# Fitting a nanobody to the DNA-binding domain of a bacterial methyltransferase-family protein

This site asks a binder to handle two kinds of chemistry at once. Its helices mix aromatic and very small side chains with methionine and arginine, while the surrounding loops offer polar side chains and backbone groups that are costly to bury without a partner. The target is a bacterial methylated-DNA-[protein]-cysteine S-methyltransferase DNA binding domain-containing protein, and the binder is a 122-residue nanobody.

Target sequence: MSGPLYESIYRLVRQVPPGKVVTYGQVARVVGGCSARMVGFAMAALQEGMNVPWQRVINAKGRISPHGFGYGSALQKQLLEEEGIIFRPDGSIDFDVYGWLPAESFYREE

Starting nanobody: QVQLVESGGGVVQPGRSLRLSCAASGFSISRAWLGWYRQAPGKQRELVASIDSDGDTINYADSVKGRFTISRDNSKNTMYLQMNSLKPEDTAVYYCATGTMDDEDEDFTMHWGQGTQVTVSS

Predicted starting complex, target first:
């Protein structure tokens, strides 16, 4: 099992619904005490059976990870498209349509 | 440029040990996420062990817990995987990897070594 910070990151990411996305920085700000870089580390450290929807975490420009956290960017794109996300021609995702905002109750738990 | 070079693979009998090394250049491992992956013939690449820079958070796949140990030596810019009690099921090409993030766009990228073969057979 990962350390307490990684567990907090995973708990938040598990709440992102299908067809919605968050950025590394957004996750970091909600969790607190970590950076966007640490969120990336937590996604890369995922192991089979953790049931974390890593595909829903994207960068600040609305783009997917080039390496899909070890699985490849093609898989990340495929999973998001299966969830109903339509990518712009430049490969970015429209945050006004697909961005997710955590519930207020999650903030209080932190 | 970021480069990772694995060494230490070989052919060993079941129950023996090997130590893999991953020499890094073009970045400091002291501030990086580092991982060992393996890929057996006909299977997908899997994460075996990882260590991050900030809290020395260490993760292992269930199949290797208690037998494998990841470590690093920042003064040599080198990561290690100590593999004890090796089994035929551990036969694979082992890859070291690092994850980095670009501050401007939050681009998380992975860089890979070329791999080192580990074969466990009688």
């Amino acid at each position: 099992m990962s350390g307490p910070l990684y567990e907090s990151i995973y708990r938040l990411v598990r709440q992102v619904p299908p067809g919605k996305v968050v950025t590394y920085g957004q996750v970091a700000r909600v969790v607190g005490g970590c950076s966007a870089r640490m969120v990336g580390f937590a996604m890369a450290a995922l192991q089979e059976g953790m049931n974390v929807p890593w595909q829903r975490v994207i960068n600040a420009k609305g783009r997917i990870s080039p390496h899909g956290f070890g699985y490849g960017s093609a898989l990340q794109k495929q999973l998001l498209e299966e969830e109903g996300i339509i990518f712009r021609p430049d490969g970015s995702i429209d945050f006004d349509v697909y961005g997710w905002l955590p519930a207020e109750s999650f903030y209080r738990e932190e | 440029q970021v480069q990772l070079v694995e060494s230490g693979g070989g052919v060993v009998q079941p129950g023996r040990s090997l130590r893999l090394s991953c020499a890094a250049s073009g970045f400091s491992i002291s501030r990086a996420w580092l991982g060992w992956y393996r890929q057996a013939p006909g299977k997908q690449r899997e994460l075996v062990a990882s260590i991050d820079s900030d809290g020395d958070t260490i993760n292992y796949a269930d199949s290797v817990k208690g037998r494998f140990t990841i470590s690093r030596d920042n003064s040599k810019n080198t990561m290690y995987l100590q593999m004890n009690s090796l089994k035929p099921e551990d036969t694979a090409v082992y890859y070291c990897a690092t994850g980095t993030m670009d501050d401007e766009d939050e681009d998380f990228t992975m860089h890979w070594g070329q791999g080192t073969q580990v074969t466990v057979s009688s």

All structures and binding outcomes here are computed, with nothing measured. Residues are numbered sequentially along each chain, without an antibody numbering scheme. Each trial makes one substitution in the current lead, initially the starting nanobody, and is judged against it.

## CDR3 and the central target helix

Trial 1 makes F108R in CDR3, and the modelled interaction gets weaker. The phenylalanine lies against target Y24, G40, F41 and A44. Arginine hydrogen-bonds to Y24 and the G40 backbone and reaches target F69, but gives up F41 and A44. The new polar bonds probably do not repay the loss of a ring on this largely nonpolar surface.

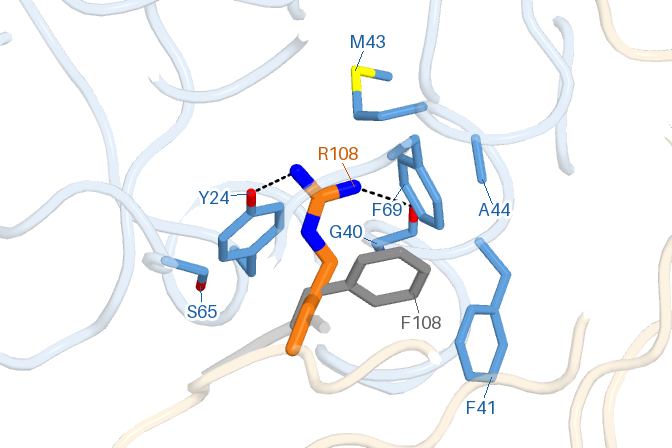
F108R, with the old side chain in gray, the new one in orange, and target residues including Y24, G40, F41 and F69 in blue. These views use one predicted model apiece and draw its polar contacts as dashes; the description keeps to bonds found in a majority of the models.

Trial 2, T109K, leaves predicted binding about where it was. This CDR3 threonine only grazes target P66 and H67, and lysine settles against P66. The position seems too peripheral for that contact to matter, and threonine stays.

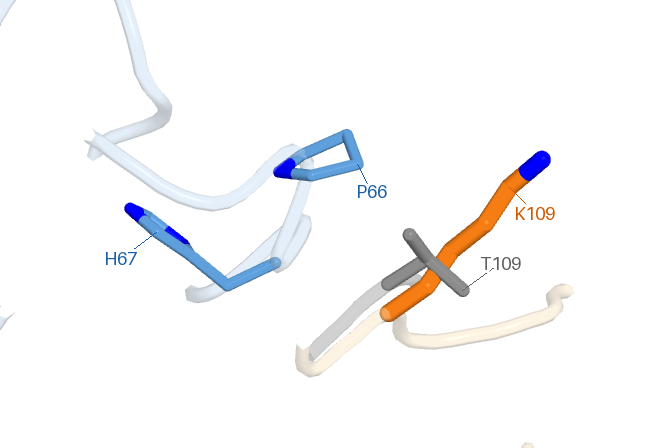
T109K beside target P66 and H67.

In trial 3, G99Q in CDR3 brings a large predicted loss. The glycine just brushes target F41, and the glutamine variant cannot be placed reliably on the target, so there are no new contacts to read. There may be no room for a side chain, or the loop may need glycine's backbone freedom.

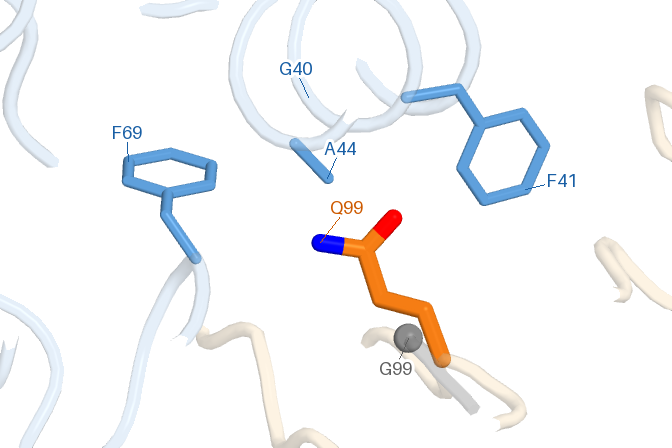
G99Q with target G40, F41, A44 and F69.

## CDR1 and the polar stretch of CDR3

Trial 4, W33V in CDR1, is predicted to boost binding greatly and becomes the current lead. Tryptophan rests on target F41, whereas the smaller valine meets R37, M38 and F41. Binder framework residues Y37 and L47 also reach F41, and binder R45 gains a backbone hydrogen bond to target Q47, although binder E106 loses its contact with target Y24 and its bond to the A60 backbone. Removing the bulky indole probably lets the nanobody seat more closely on the helix.

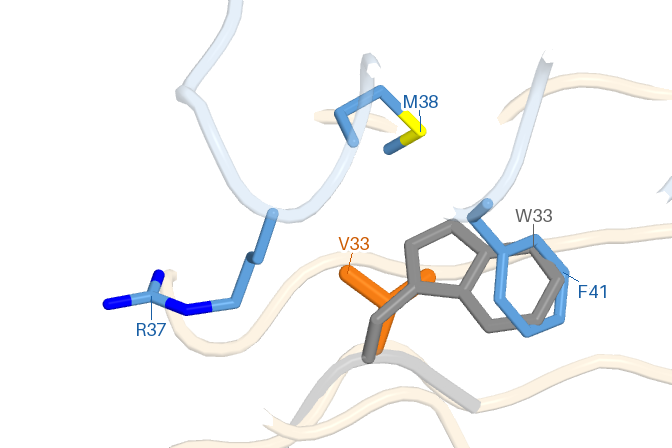
W33V with target R37, M38 and F41, the old binder laid onto the new pose.

Trial 5 adds D105T in CDR3, which is expected to enhance affinity and is carried forward. Both residues make a main-chain hydrogen bond with target A60 and lean on K61, so the local contacts do not explain the gain. It may be indirect: binder E106 regains target Y24 and bonds to its backbone, and binder D62 pairs backbones with target M1.

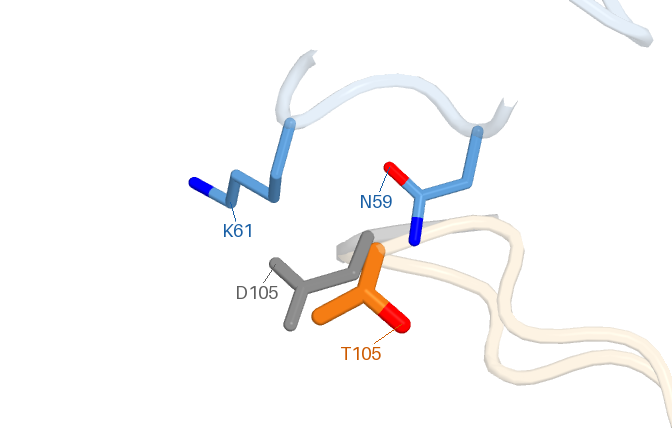
D105T near target N59 and K61.

With R31E in CDR1, trial 6 shows no appreciable predicted change. The backbone hydrogen bond to target R37 persists, and glutamate adds a salt bridge to the same arginine. The cost of taking those charges out of water may cancel their attraction, and the lead keeps R31.

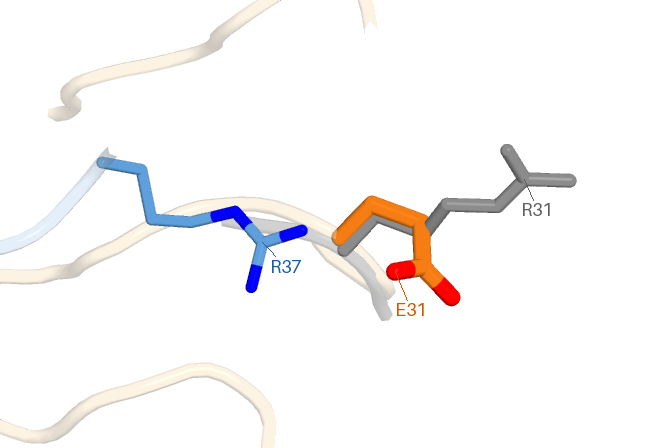
R31E next to target R37.

## CDR3 around target Y24

Trial 7, F108L, is predicted to destabilize the complex. In the current lead the ring touches target Y24, R37, G40, F41 and F69, and its backbone bonds to S65. Leucine retains only G40 and F69. Hydrophobicity alone appears insufficient where a broad, flat ring can span the patch.

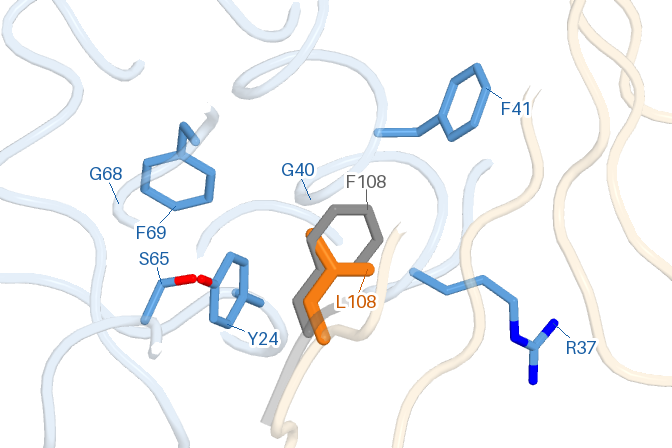
F108L among target Y24, R37, G40, F41, S65 and F69.

In trial 8, M101V is expected to reduce affinity. The CDR3 methionine extends across target Y24, A36 and R37, while valine reaches only R37. Nearby, binder T105 trades its hold on target A60 and K61 for a backbone bond to target N59. The long, flexible side chain may both cover the surface and position the loop.

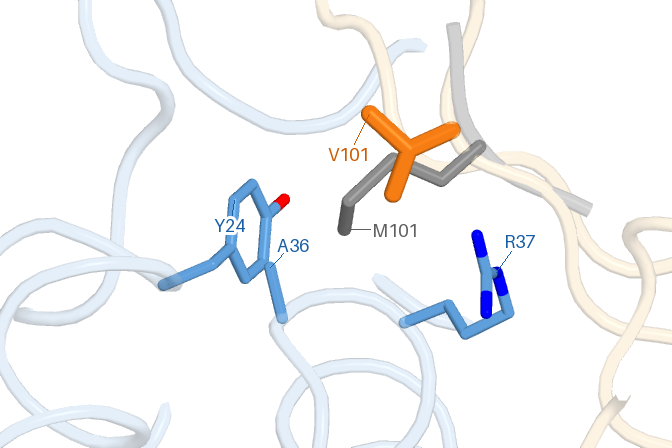
M101V with target Y24, A36 and R37.

Trial 9 makes E106Q, and the modelled interaction holds roughly steady. Glutamate hydrogen-bonds to the backbones of target Y24, G25 and A60; glutamine loses these bonds but still lies against target N59 and A60. The contacts alone would suggest a loss, though a neutral amide may be cheaper to bury. Glutamate is retained.

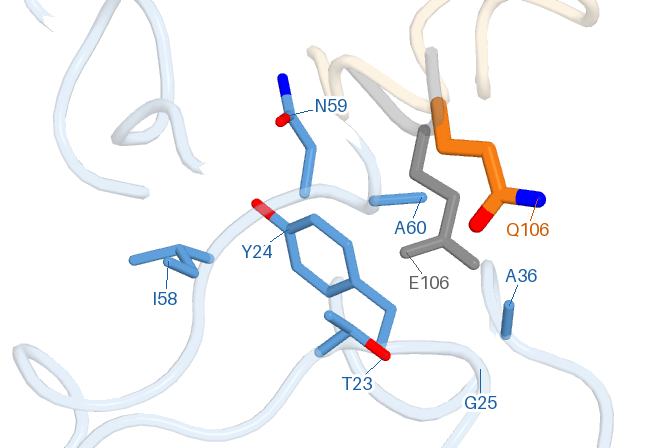
E106Q with target Y24, G25, N59 and A60.

## CDR1, CDR2 and the target's N-terminus

Trial 10, V33I, is predicted to be neutral. Isoleucine meets target R37, M38 and F41 just as valine does, while binder D52 slips off M38. The position seems to accept either compact, branched hydrophobe, and valine stays.

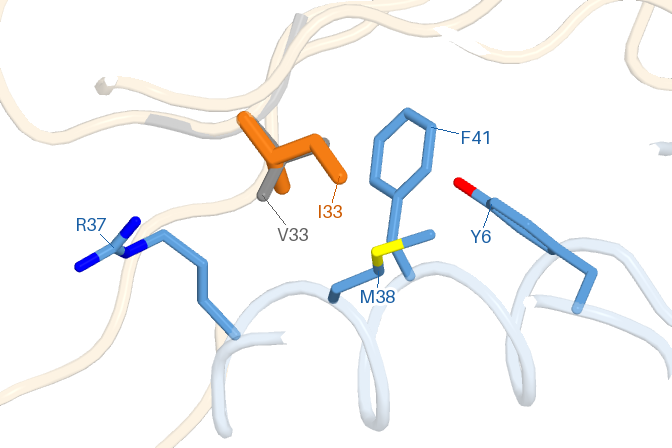
V33I with target Y6, R37, M38 and F41.

In trial 11, N59Y in the binder's CDR2 has little effect on expected affinity. Asparagine bonds to the backbone of target G3 and touches Y6. Tyrosine exchanges that bond for contact along target S2, G3 and Y6, while binder T57 loses target M38 and binder D62 loses its bond to M1. The trade looks even and is not kept.

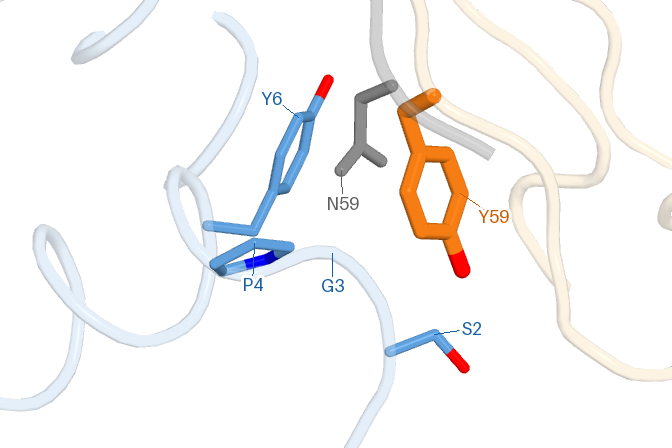
Binder substitution N59Y beside target S2, G3, P4 and Y6.

## CDR3 over target G40 and F41

Trial 12, M110S, is predicted to diminish binding. Methionine covers target F41 and A44, whereas serine instead hydrogen-bonds to the backbone of target G68. Binder F108 also loses target Y24 and R37, and binder L47 loses F41. This suggests that the methionine supports a nonpolar cluster that a small hydroxyl side chain cannot maintain.

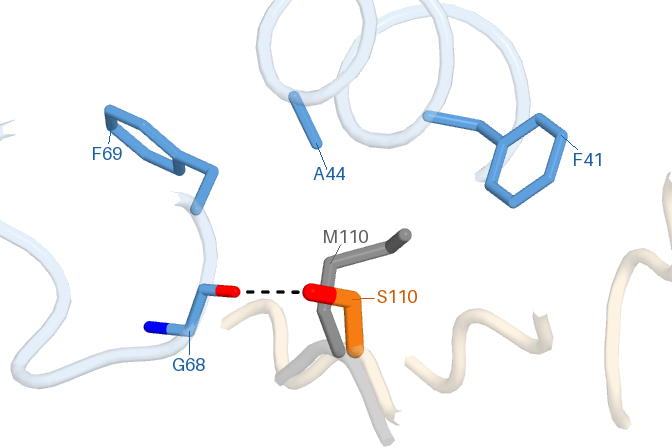
M110S with target F41, A44, G68 and F69.

Trial 13 tries F108I, and the result is a predicted loss. Of the ring's target partners, isoleucine keeps only G40, and binder L47 again comes away from target F41. With arginine, leucine and isoleucine all falling short, aromatic shape is the likeliest requirement.

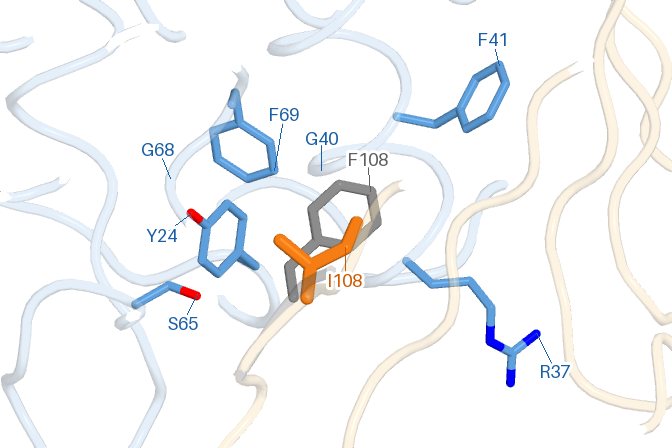
F108I among target Y24, R37, G40, F41 and F69.

## CDR2 and CDR1 along the central helix and its surroundings

Trial 14, G55P in CDR2, is predicted to stabilize the complex and joins the current lead. Glycine has no consistent partner, while proline rests on target G33 and C34, in the loop before the helix. Binder S53 now bonds to target R37 through its backbone, and binder Y37 leaves target F41. Proline plausibly helps by adding contact surface and stiffening the turn.

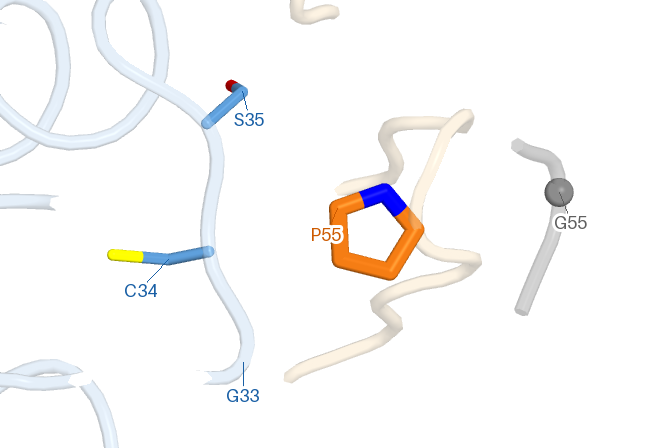
G55P with target G33, C34 and S35, the old binder laid onto the new pose.

In trial 15, S50E leaves the modelled interaction essentially unchanged. This CDR2 serine hydrogen-bonds to target Y6 and touches F41. Glutamate lies against Y6, M38 and F41 without that bond, and binder V33 loses M38. Even with binder P55 reaching target S35 and binder D62 bonding to target S2, the changes seem to cancel, and serine remains.

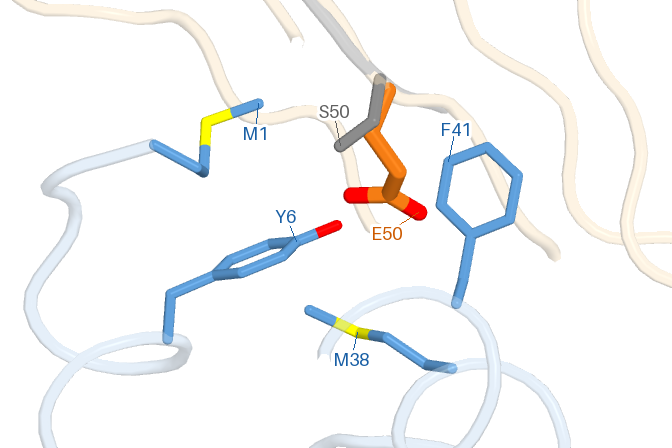
S50E with target M1, Y6, M38 and F41.

Trial 16 makes V33Q, and the modelled interaction gets weaker. Glutamine keeps target R37 and F41 but misses M38. In CDR2, S53 loses its backbone bond to target R37 and P55 loses target G33. A longer, polar side chain probably fits this spot poorly and disturbs the neighbouring loop.

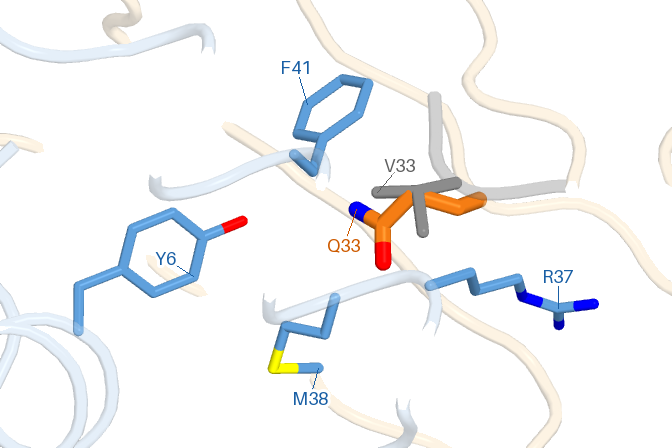
V33Q with target Y6, R37, M38 and F41.

Trial 17, N59V in the binder, yields neither a predicted gain nor a loss. Valine preserves the asparagine's contact with target Y6 and adds S2. As with tyrosine, extra contact at the target's N-terminus seems to count for little, and asparagine stays.

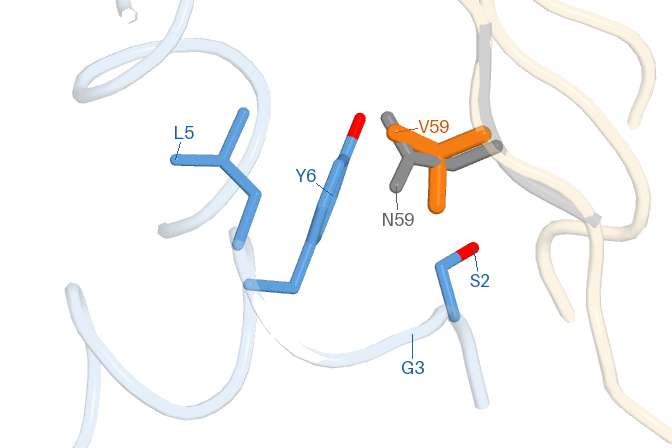
Binder substitution N59V beside target S2, G3, L5 and Y6.

In trial 18, V33W restores the starting residue and is expected to reduce affinity sharply. Tryptophan keeps target F41 and hydrogen-bonds to Y6, but loses R37 and M38. In the framework, L47 gains a backbone bond to target Q47, yet Y37 loses target A45, and Q44 and R45 lose their bonds to target E48 and Q47. This mirrors trial 4 and supports the idea that bulk here shifts the whole nanobody.

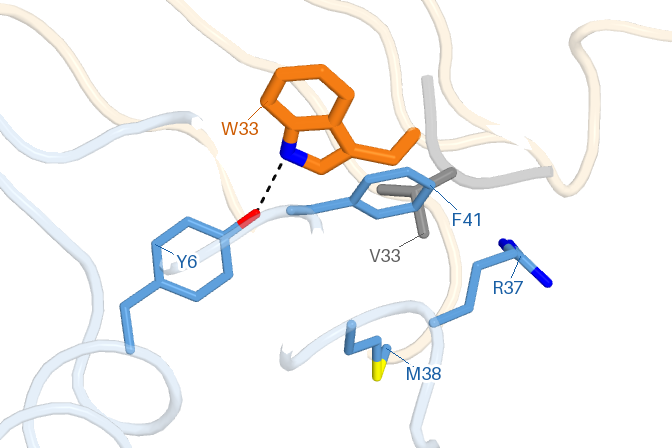
V33W with target Y6, R37, M38 and F41.

Trial 19, L34I in CDR1, makes no real difference to predicted binding and is not kept. Either residue only skims target F41, although binder Y37 regains contact with that ring. The side chain probably serves the nanobody's fold more than the interface.

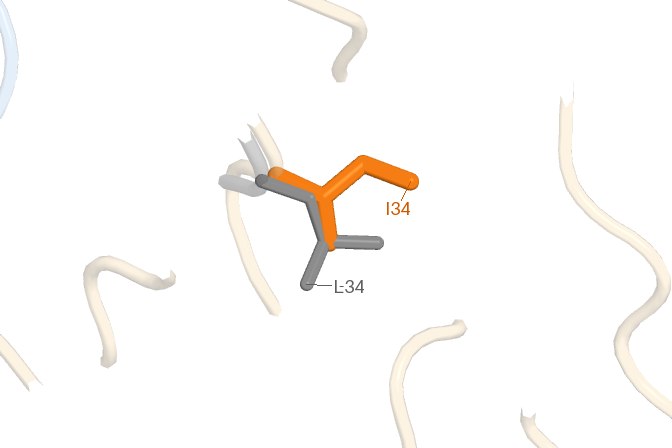
L34I, with no target residue close enough to be drawn.

## The whole interface

The best design in the series carries W33V/G55P/D105T. It is predicted to bind far more strongly than the start, and its interface is modelled with confidence.

Final nanobody: QVQLVESGGGVVQPGRSLRLSCAASGFSISRAVLGWYRQAPGKQRELVASIDSDPDTINYADSVKGRFTISRDNSKNTMYLQMNSLKPEDTAVYYCATGTMDDETEDFTMHWGQGTQVTVSS

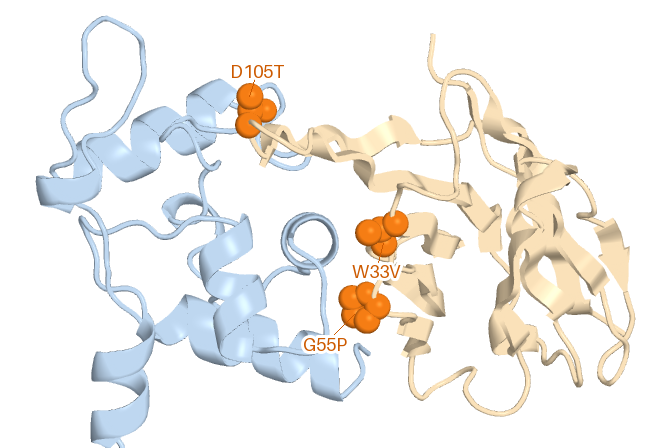
The final complex, with the target in pale blue, the binder in pale orange and the side chains of W33V/G55P/D105T as orange spheres.

The predictions favor close nonpolar coverage of the target helix from A36 to A45, together with nearby Y24. On the binder, that means compact valine or isoleucine at 33, a phenylalanine ring at 108, and long, flexible methionines at 101 and 110, with glycine kept at 99. Framework Y37 and L47 extend this surface. At its edges, proline is favored over glycine at 55, and threonine over aspartate at 105. Binder D52, E106 and D107 supply polar contacts, though the charge at 106 appears dispensable and the other two are untested.

The predictions disfavor tryptophan or glutamine at binder position 33, glutamine at 99, aliphatic or charged replacements at 108, and short side chains at 101 or 110. The substitutions tried at binder positions 31, 34, 50, 59 and 109 change little, even when they add a salt bridge or extra contact. In these models, the target rewards a fitting shape more dependably than an added polar bond.